Q: The target is a single-stranded DNA binding protein from Caudoviricetes: MAIMAKKVSATARTASGREVRVYGELTADGSQVAVWSKAAHYGFYNLSRFDGGTLTASSFRKLLGVES

The starting binder is a nanobody, numbered sequentially along its chain: QVQLQESGGGLVQAGGSLRLSCAASGRTSSIYSIGWFRKAPGKEREFVAAINWSGGNTYYADSVKGRFAFSRDNAKNTVYLQMNSLKPEDTAVYYCVAITRTDILVPFGEDSSYWGQGTQVTVSS

How does it sit?

A: Every structure and outcome here is computed, and none is measured. The binder's CDR1, CDR2 and framework gather around a target strand carrying His41 and Phe44. From CDR3, Ile104 and Phe108 lie against hydrophobic target residues, including Leu64. Framework residues Glu44, Asp62 and Lys65 form salt bridges with the target's Lys38, Lys7 and Glu25, respectively. This design is the first incumbent, the best so far, on which each swap is made and judged.

Q: Is the N52R variant an improvement for binding?

A: No, it's a predicted step backward. In CDR2, Asn52 hydrogen-bonds to the target's Gln32 and rests against its Phe44. With arginine, no reliable pose emerges. The long, charged side chain may not fit where a compact amide does.

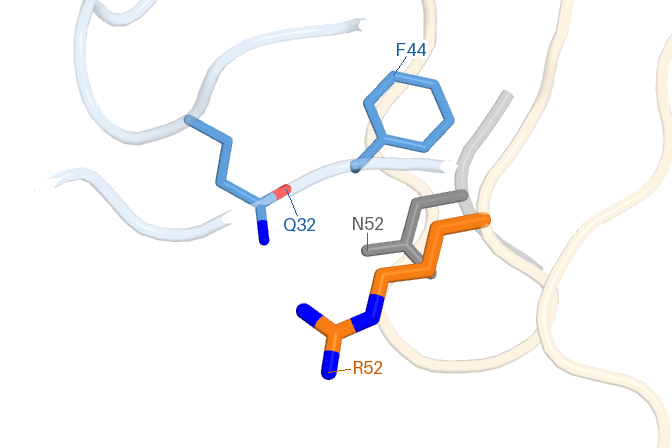
N52R beside Gln32 and Phe44, with the old side chain gray, the new one orange and target residues blue. These views use one predicted model apiece and draw its polar contacts as dashes; only those that persist from model to model count as bonds in the text.

Q: Is T102R, in CDR3, affinity-enhancing, affinity-reducing or neutral?

A: Neutral, by prediction. Both residues hydrogen-bond to the target's Tyr45 through their backbone, which probably explains the tolerance. Elsewhere, the binder's Phe108 gains a backbone hydrogen bond with target Ala15, while its Ile104 loses touch with target Leu63.

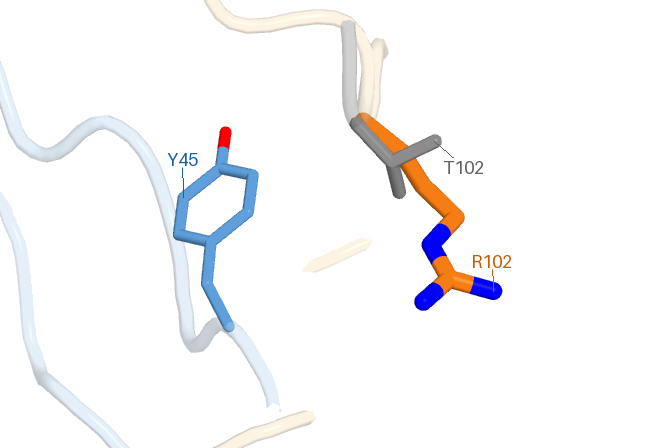
T102R with the target's Tyr45.

Q: Is complex formation favoured or disfavoured by S33F?

A: Strongly disfavoured in the model. CDR1's Ser33 hydrogen-bonds to the target's His41 and fits against both that ring and Phe44. The variant can't be placed with confidence. Phenylalanine has no hydroxyl and likely crowds this spot.

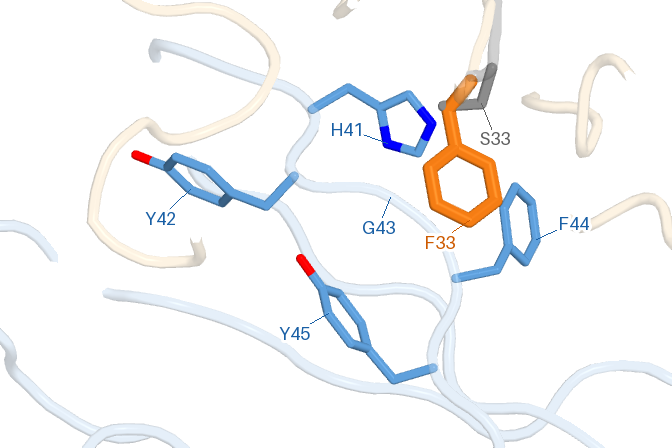
S33F laid onto the earlier design's pose, near target residues His41 through Tyr45.

Q: What happens to binding with I51P?

A: It is predicted to weaken. Ile51 in CDR2 only grazes the target's Phe44, yet proline leaves the pose uncertain. Proline removes a backbone NH and restricts the chain, so it may disturb the support for neighbouring binder residues.

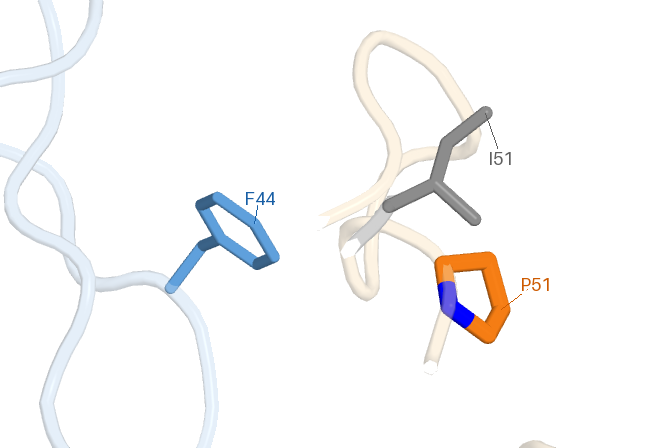
I51P near the target's Phe44.

Q: Would E110I strengthen the binder's grip?

A: No, the predicted grip weakens. CDR3's Glu110 lies against the target's Ala15, and the variant has no dependable pose. Isoleucine might seem a natural partner for alanine, so that contact doesn't explain the result.

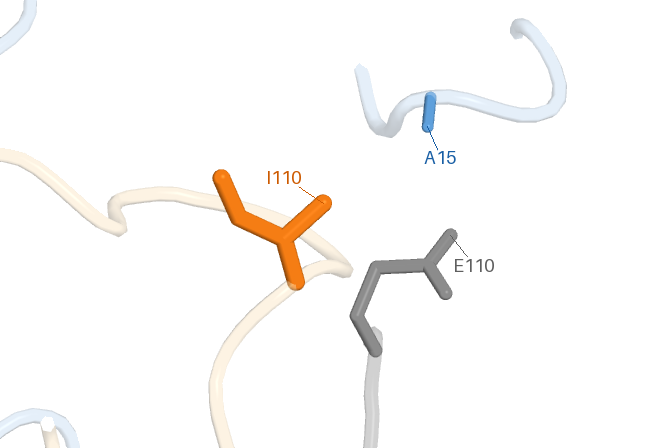
E110I laid onto the earlier design's pose, beside the target's Ala15.

Q: Does N57D improve on the incumbent?

A: No, it's a computed setback. Asn57 in CDR2 touches the target's Thr27 and hydrogen-bonds to its Ser31 and Gln32. With aspartate, the docking becomes unclear. The shape is similar, but the amide's hydrogen-bond donor is gone, and a negative charge near target Asp29 may be unwelcome.

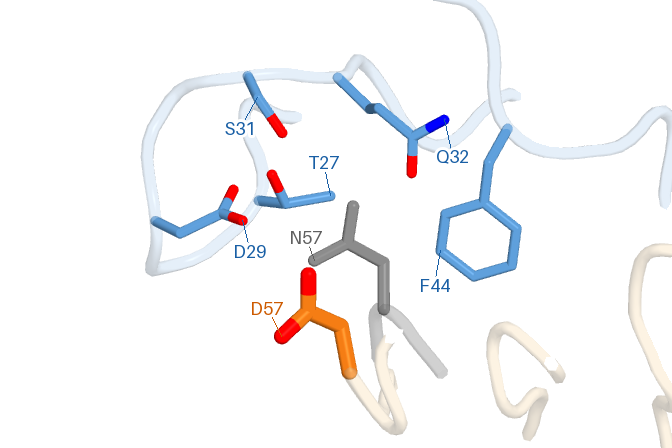
N57D among the target's Thr27, Asp29, Ser31 and Gln32.

Q: How would you classify R101T for affinity?

A: As neutral in the prediction. Neither residue at this CDR3 position keeps a steady contact with the target. The binder's Thr102 gains a backbone hydrogen bond to target Arg49, while its Arg45 loses one to the backbone of target Lys38. The starting design remains the incumbent.

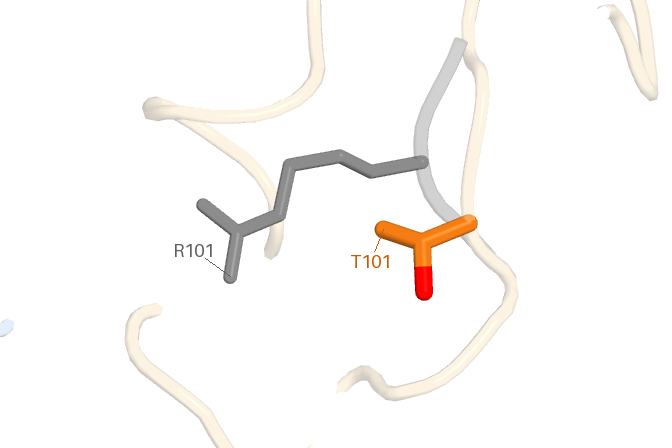
R101T, with no target residue close enough to be drawn.

Q: Does I51A favour or disfavour the complex?

A: It is predicted to disfavour it. Isoleucine's glancing contact with target Phe44 gives way to an unresolved pose. Since alanine and proline both fare worse, the position probably needs hydrophobic bulk to support CDR2.

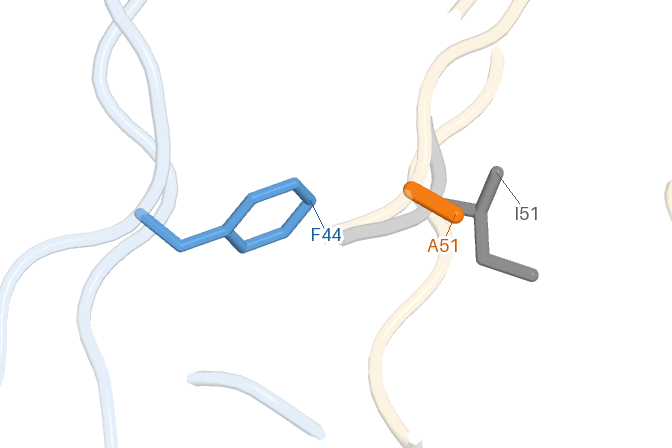
I51A near the target's Phe44.

Q: What if we go with N52S?

A: Modelled binding gets weaker, and no trustworthy pose forms. Serine is polar, but may be too short to reach the target's Gln32 and cover its Phe44 as asparagine does.

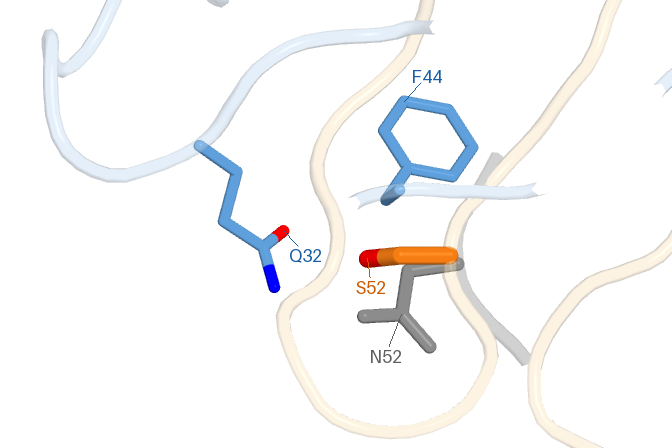
N52S with the target's Gln32 and Phe44.

Q: Would S33G tighten the hold?

A: No, the predicted hold is far weaker, with no settled pose. Glycine can't crowd anything, but it lacks the hydroxyl that bonds to target His41. Together with S33F, this suggests a need for a small side chain that can hydrogen-bond.

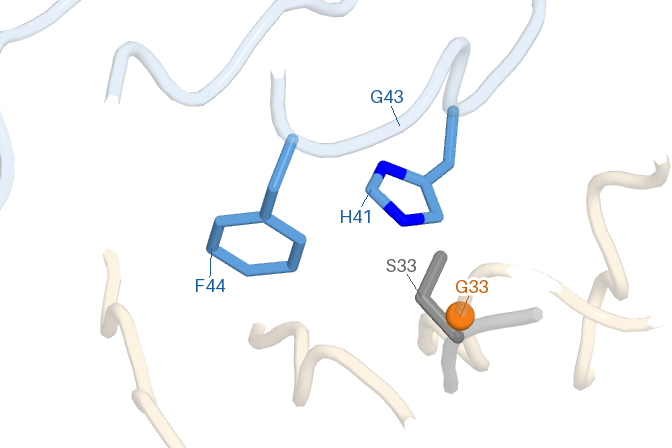
S33G by the target's His41, Gly43 and Phe44.

Q: Is A50I an improvement?

A: No, the prediction is worse. CDR2's Ala50 tucks its methyl group against the target's His41 and Phe44. With isoleucine the arrangement is uncertain, plausibly because a branched side chain needs more room than those rings leave.

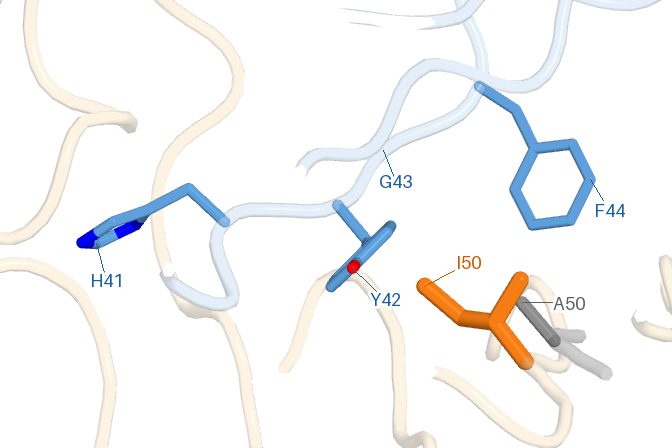
A50I beside target residues His41 through Phe44.

Q: Is N52L enhancing, reducing or neutral?

A: It is expected to reduce affinity, and yields no convincing pose. Leucine is near asparagine in size and could lie against target Phe44, but cannot hydrogen-bond to target Gln32. The swaps here together suggest that both length and polarity matter.

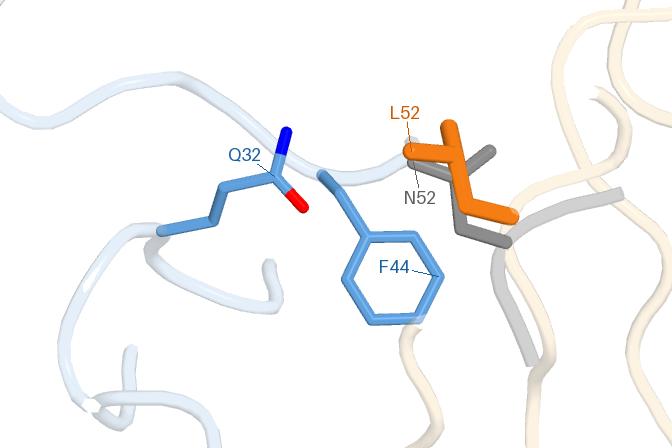
N52L with the target's Gln32 and Phe44.

Q: Is complex formation helped or hindered by A50W?

A: Greatly hindered, according to the model, which can't position the variant reliably. Tryptophan puts a large ring system where a methyl group meets target His41 and Phe44. It fares worse than isoleucine, as a tight space would imply.

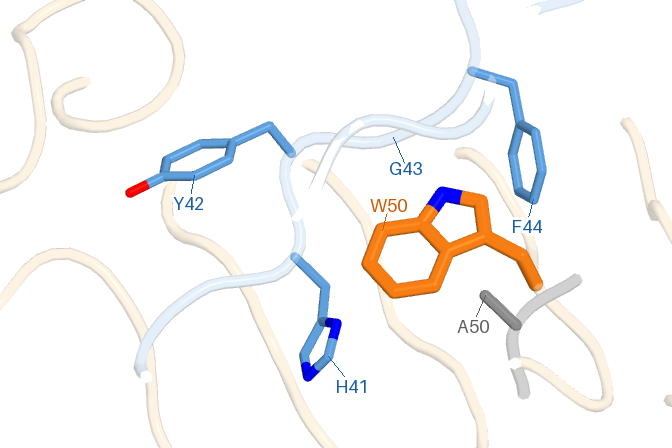
A50W beside target residues His41 through Phe44.

Q: What does N57P do to binding?

A: Predicted binding drops, and the pose is in doubt. Proline can't reproduce asparagine's hydrogen bonds to target Ser31 and Gln32, and may distort the loop. Like aspartate, it lacks a side-chain donor, which could be the shared problem.

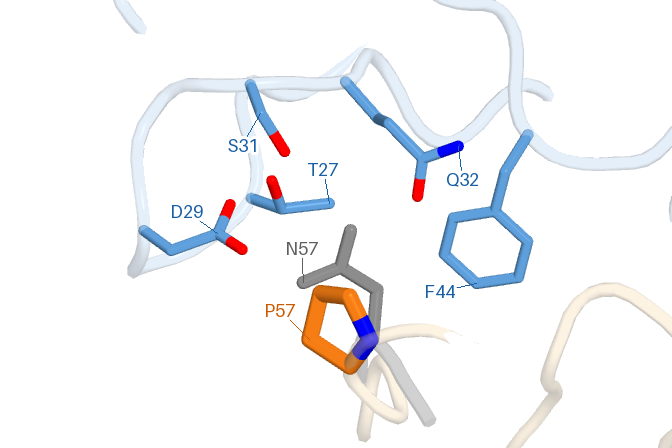
N57P among the target's Thr27, Asp29, Ser31 and Gln32.

Q: Would I99P strengthen the grip?

A: Yes, predicted binding is far stronger, and this variant becomes the incumbent. Near the start of CDR3, proline rests on the target's His41 and Tyr42, just as isoleucine does. The changes lie around it: the binder's Val97 now meets target His41, its Ser112 meets Tyr42, and its Phe37 meets Ser37. The binder's Phe37 and Ala50 come off His41, and its Tyr32 loses a hydrogen bond to the target's Phe44 backbone. Proline may hold CDR3 in a shape that suits this strand.

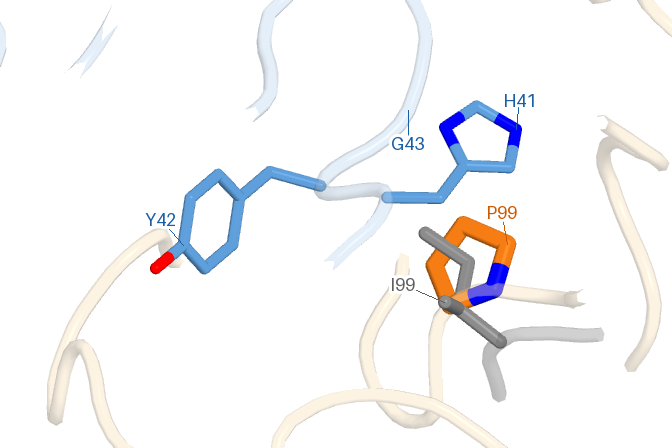
I99P with the target's His41, Tyr42 and Gly43.

Q: Is W53L an improvement over that incumbent?

A: Yes, a predicted improvement, so it is carried forward with I99P. Neither tryptophan nor leucine at this CDR2 position touches the target steadily, but the binder's Asn57 gains a hydrogen bond to target Asp29. The effect seems indirect, perhaps because a smaller side chain lets the loop settle closer.

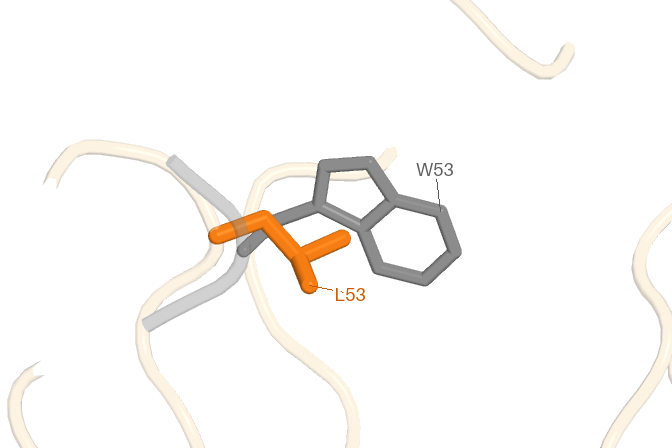
W53L, with no target residue near enough to be drawn.

Q: How does I51L classify for affinity?

A: Neutral in the model, so the incumbent keeps Ile51. Leucine brushes target Phe44 just as lightly, and the binder's Lys65 comes near the like-charged target Lys6. Unlike alanine and proline, leucine preserves the hydrophobic bulk, which fits a structural role.

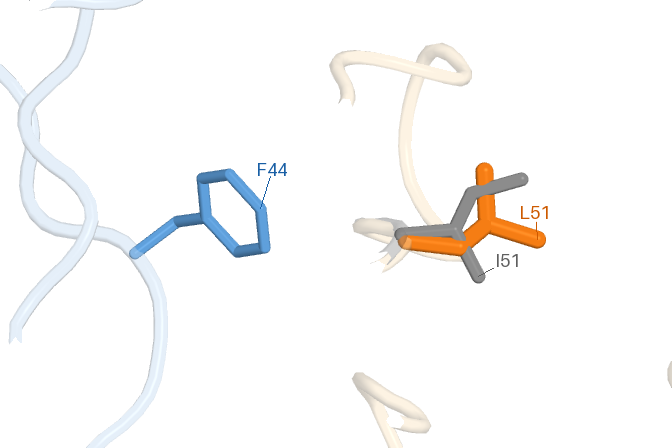
I51L near the target's Phe44.

Q: Does G35L favour or disfavour complex formation?

A: The prediction disfavours it heavily. Gly35, at the end of CDR1, makes only faint contact with target His41, and leucine leaves no well-defined pose. The absence of a side chain probably makes room for the histidine ring.

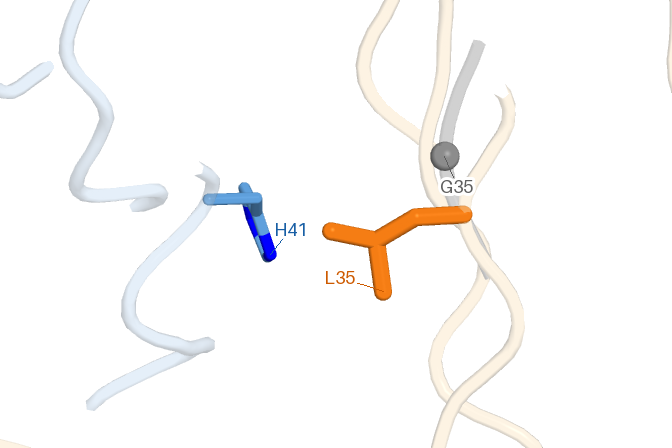
G35L beside the target's His41.

Q: What happens if we go with Y59F?

A: Predicted binding is roughly unchanged, and the incumbent stays. CDR2's Tyr59 lies against the target's Glu25, Ala34 and Trp36. Phenylalanine keeps those contacts and adds target Phe44. The starting design's hydrogen bond from Tyr59 to Glu25 is already absent in the incumbent, so the ring seems to matter more than the hydroxyl.

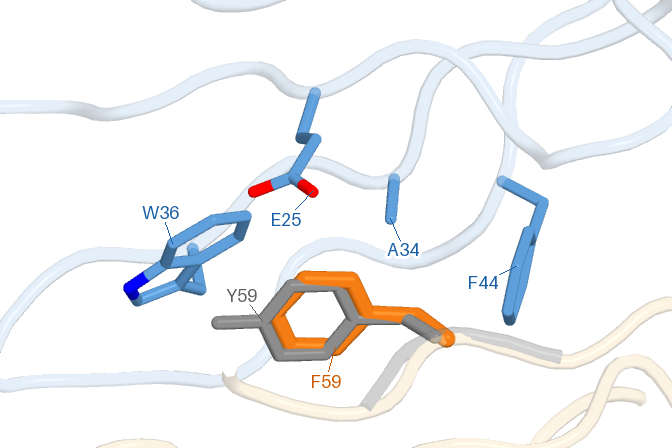
Y59F with the target's Glu25, Ala34, Trp36 and Phe44.

Q: Which design comes out best overall?

A: The one carrying I99P and W53L, which has a confidently modelled interface and is predicted to bind far better than the start: QVQLQESGGGLVQAGGSLRLSCAASGRTSSIYSIGWFRKAPGKEREFVAAINLSGGNTYYADSVKGRFAFSRDNAKNTVYLQMNSLKPEDTAVYYCVAPTRTDILVPFGEDSSYWGQGTQVTVSS

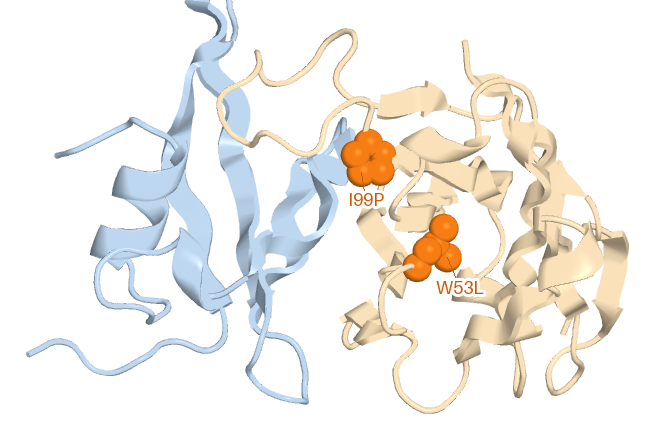
The whole final complex, with the target pale blue, the binder pale orange and the side chains that differ from the start as orange spheres.

Q: What does this target want from a binder?

A: The predictions favour a close fit around the target's His41, Tyr42 and Phe44. On the binder, that means a small hydrogen-bonding serine at 33, glycine at 35, alanine at 50 and proline at 99. They favour asparagines at 52 and 57 for the polar patch around target Gln32, supported by isoleucine or leucine at 51, with leucine preferred to tryptophan at 53. Either tyrosine or phenylalanine serves at 59.

The binder's Ile104 and Phe108 cover the hydrophobic surface around target Tyr42 and Leu64, and the framework salt bridges persist, though no swap tests these. Binder positions 101 and 102 tolerate the swaps tried.

The predictions argue against bulk at binder positions 33, 35 and 50, stripping the side chain from 33, alanine or proline at 51, replacing either asparagine, and trading Glu110 for isoleucine.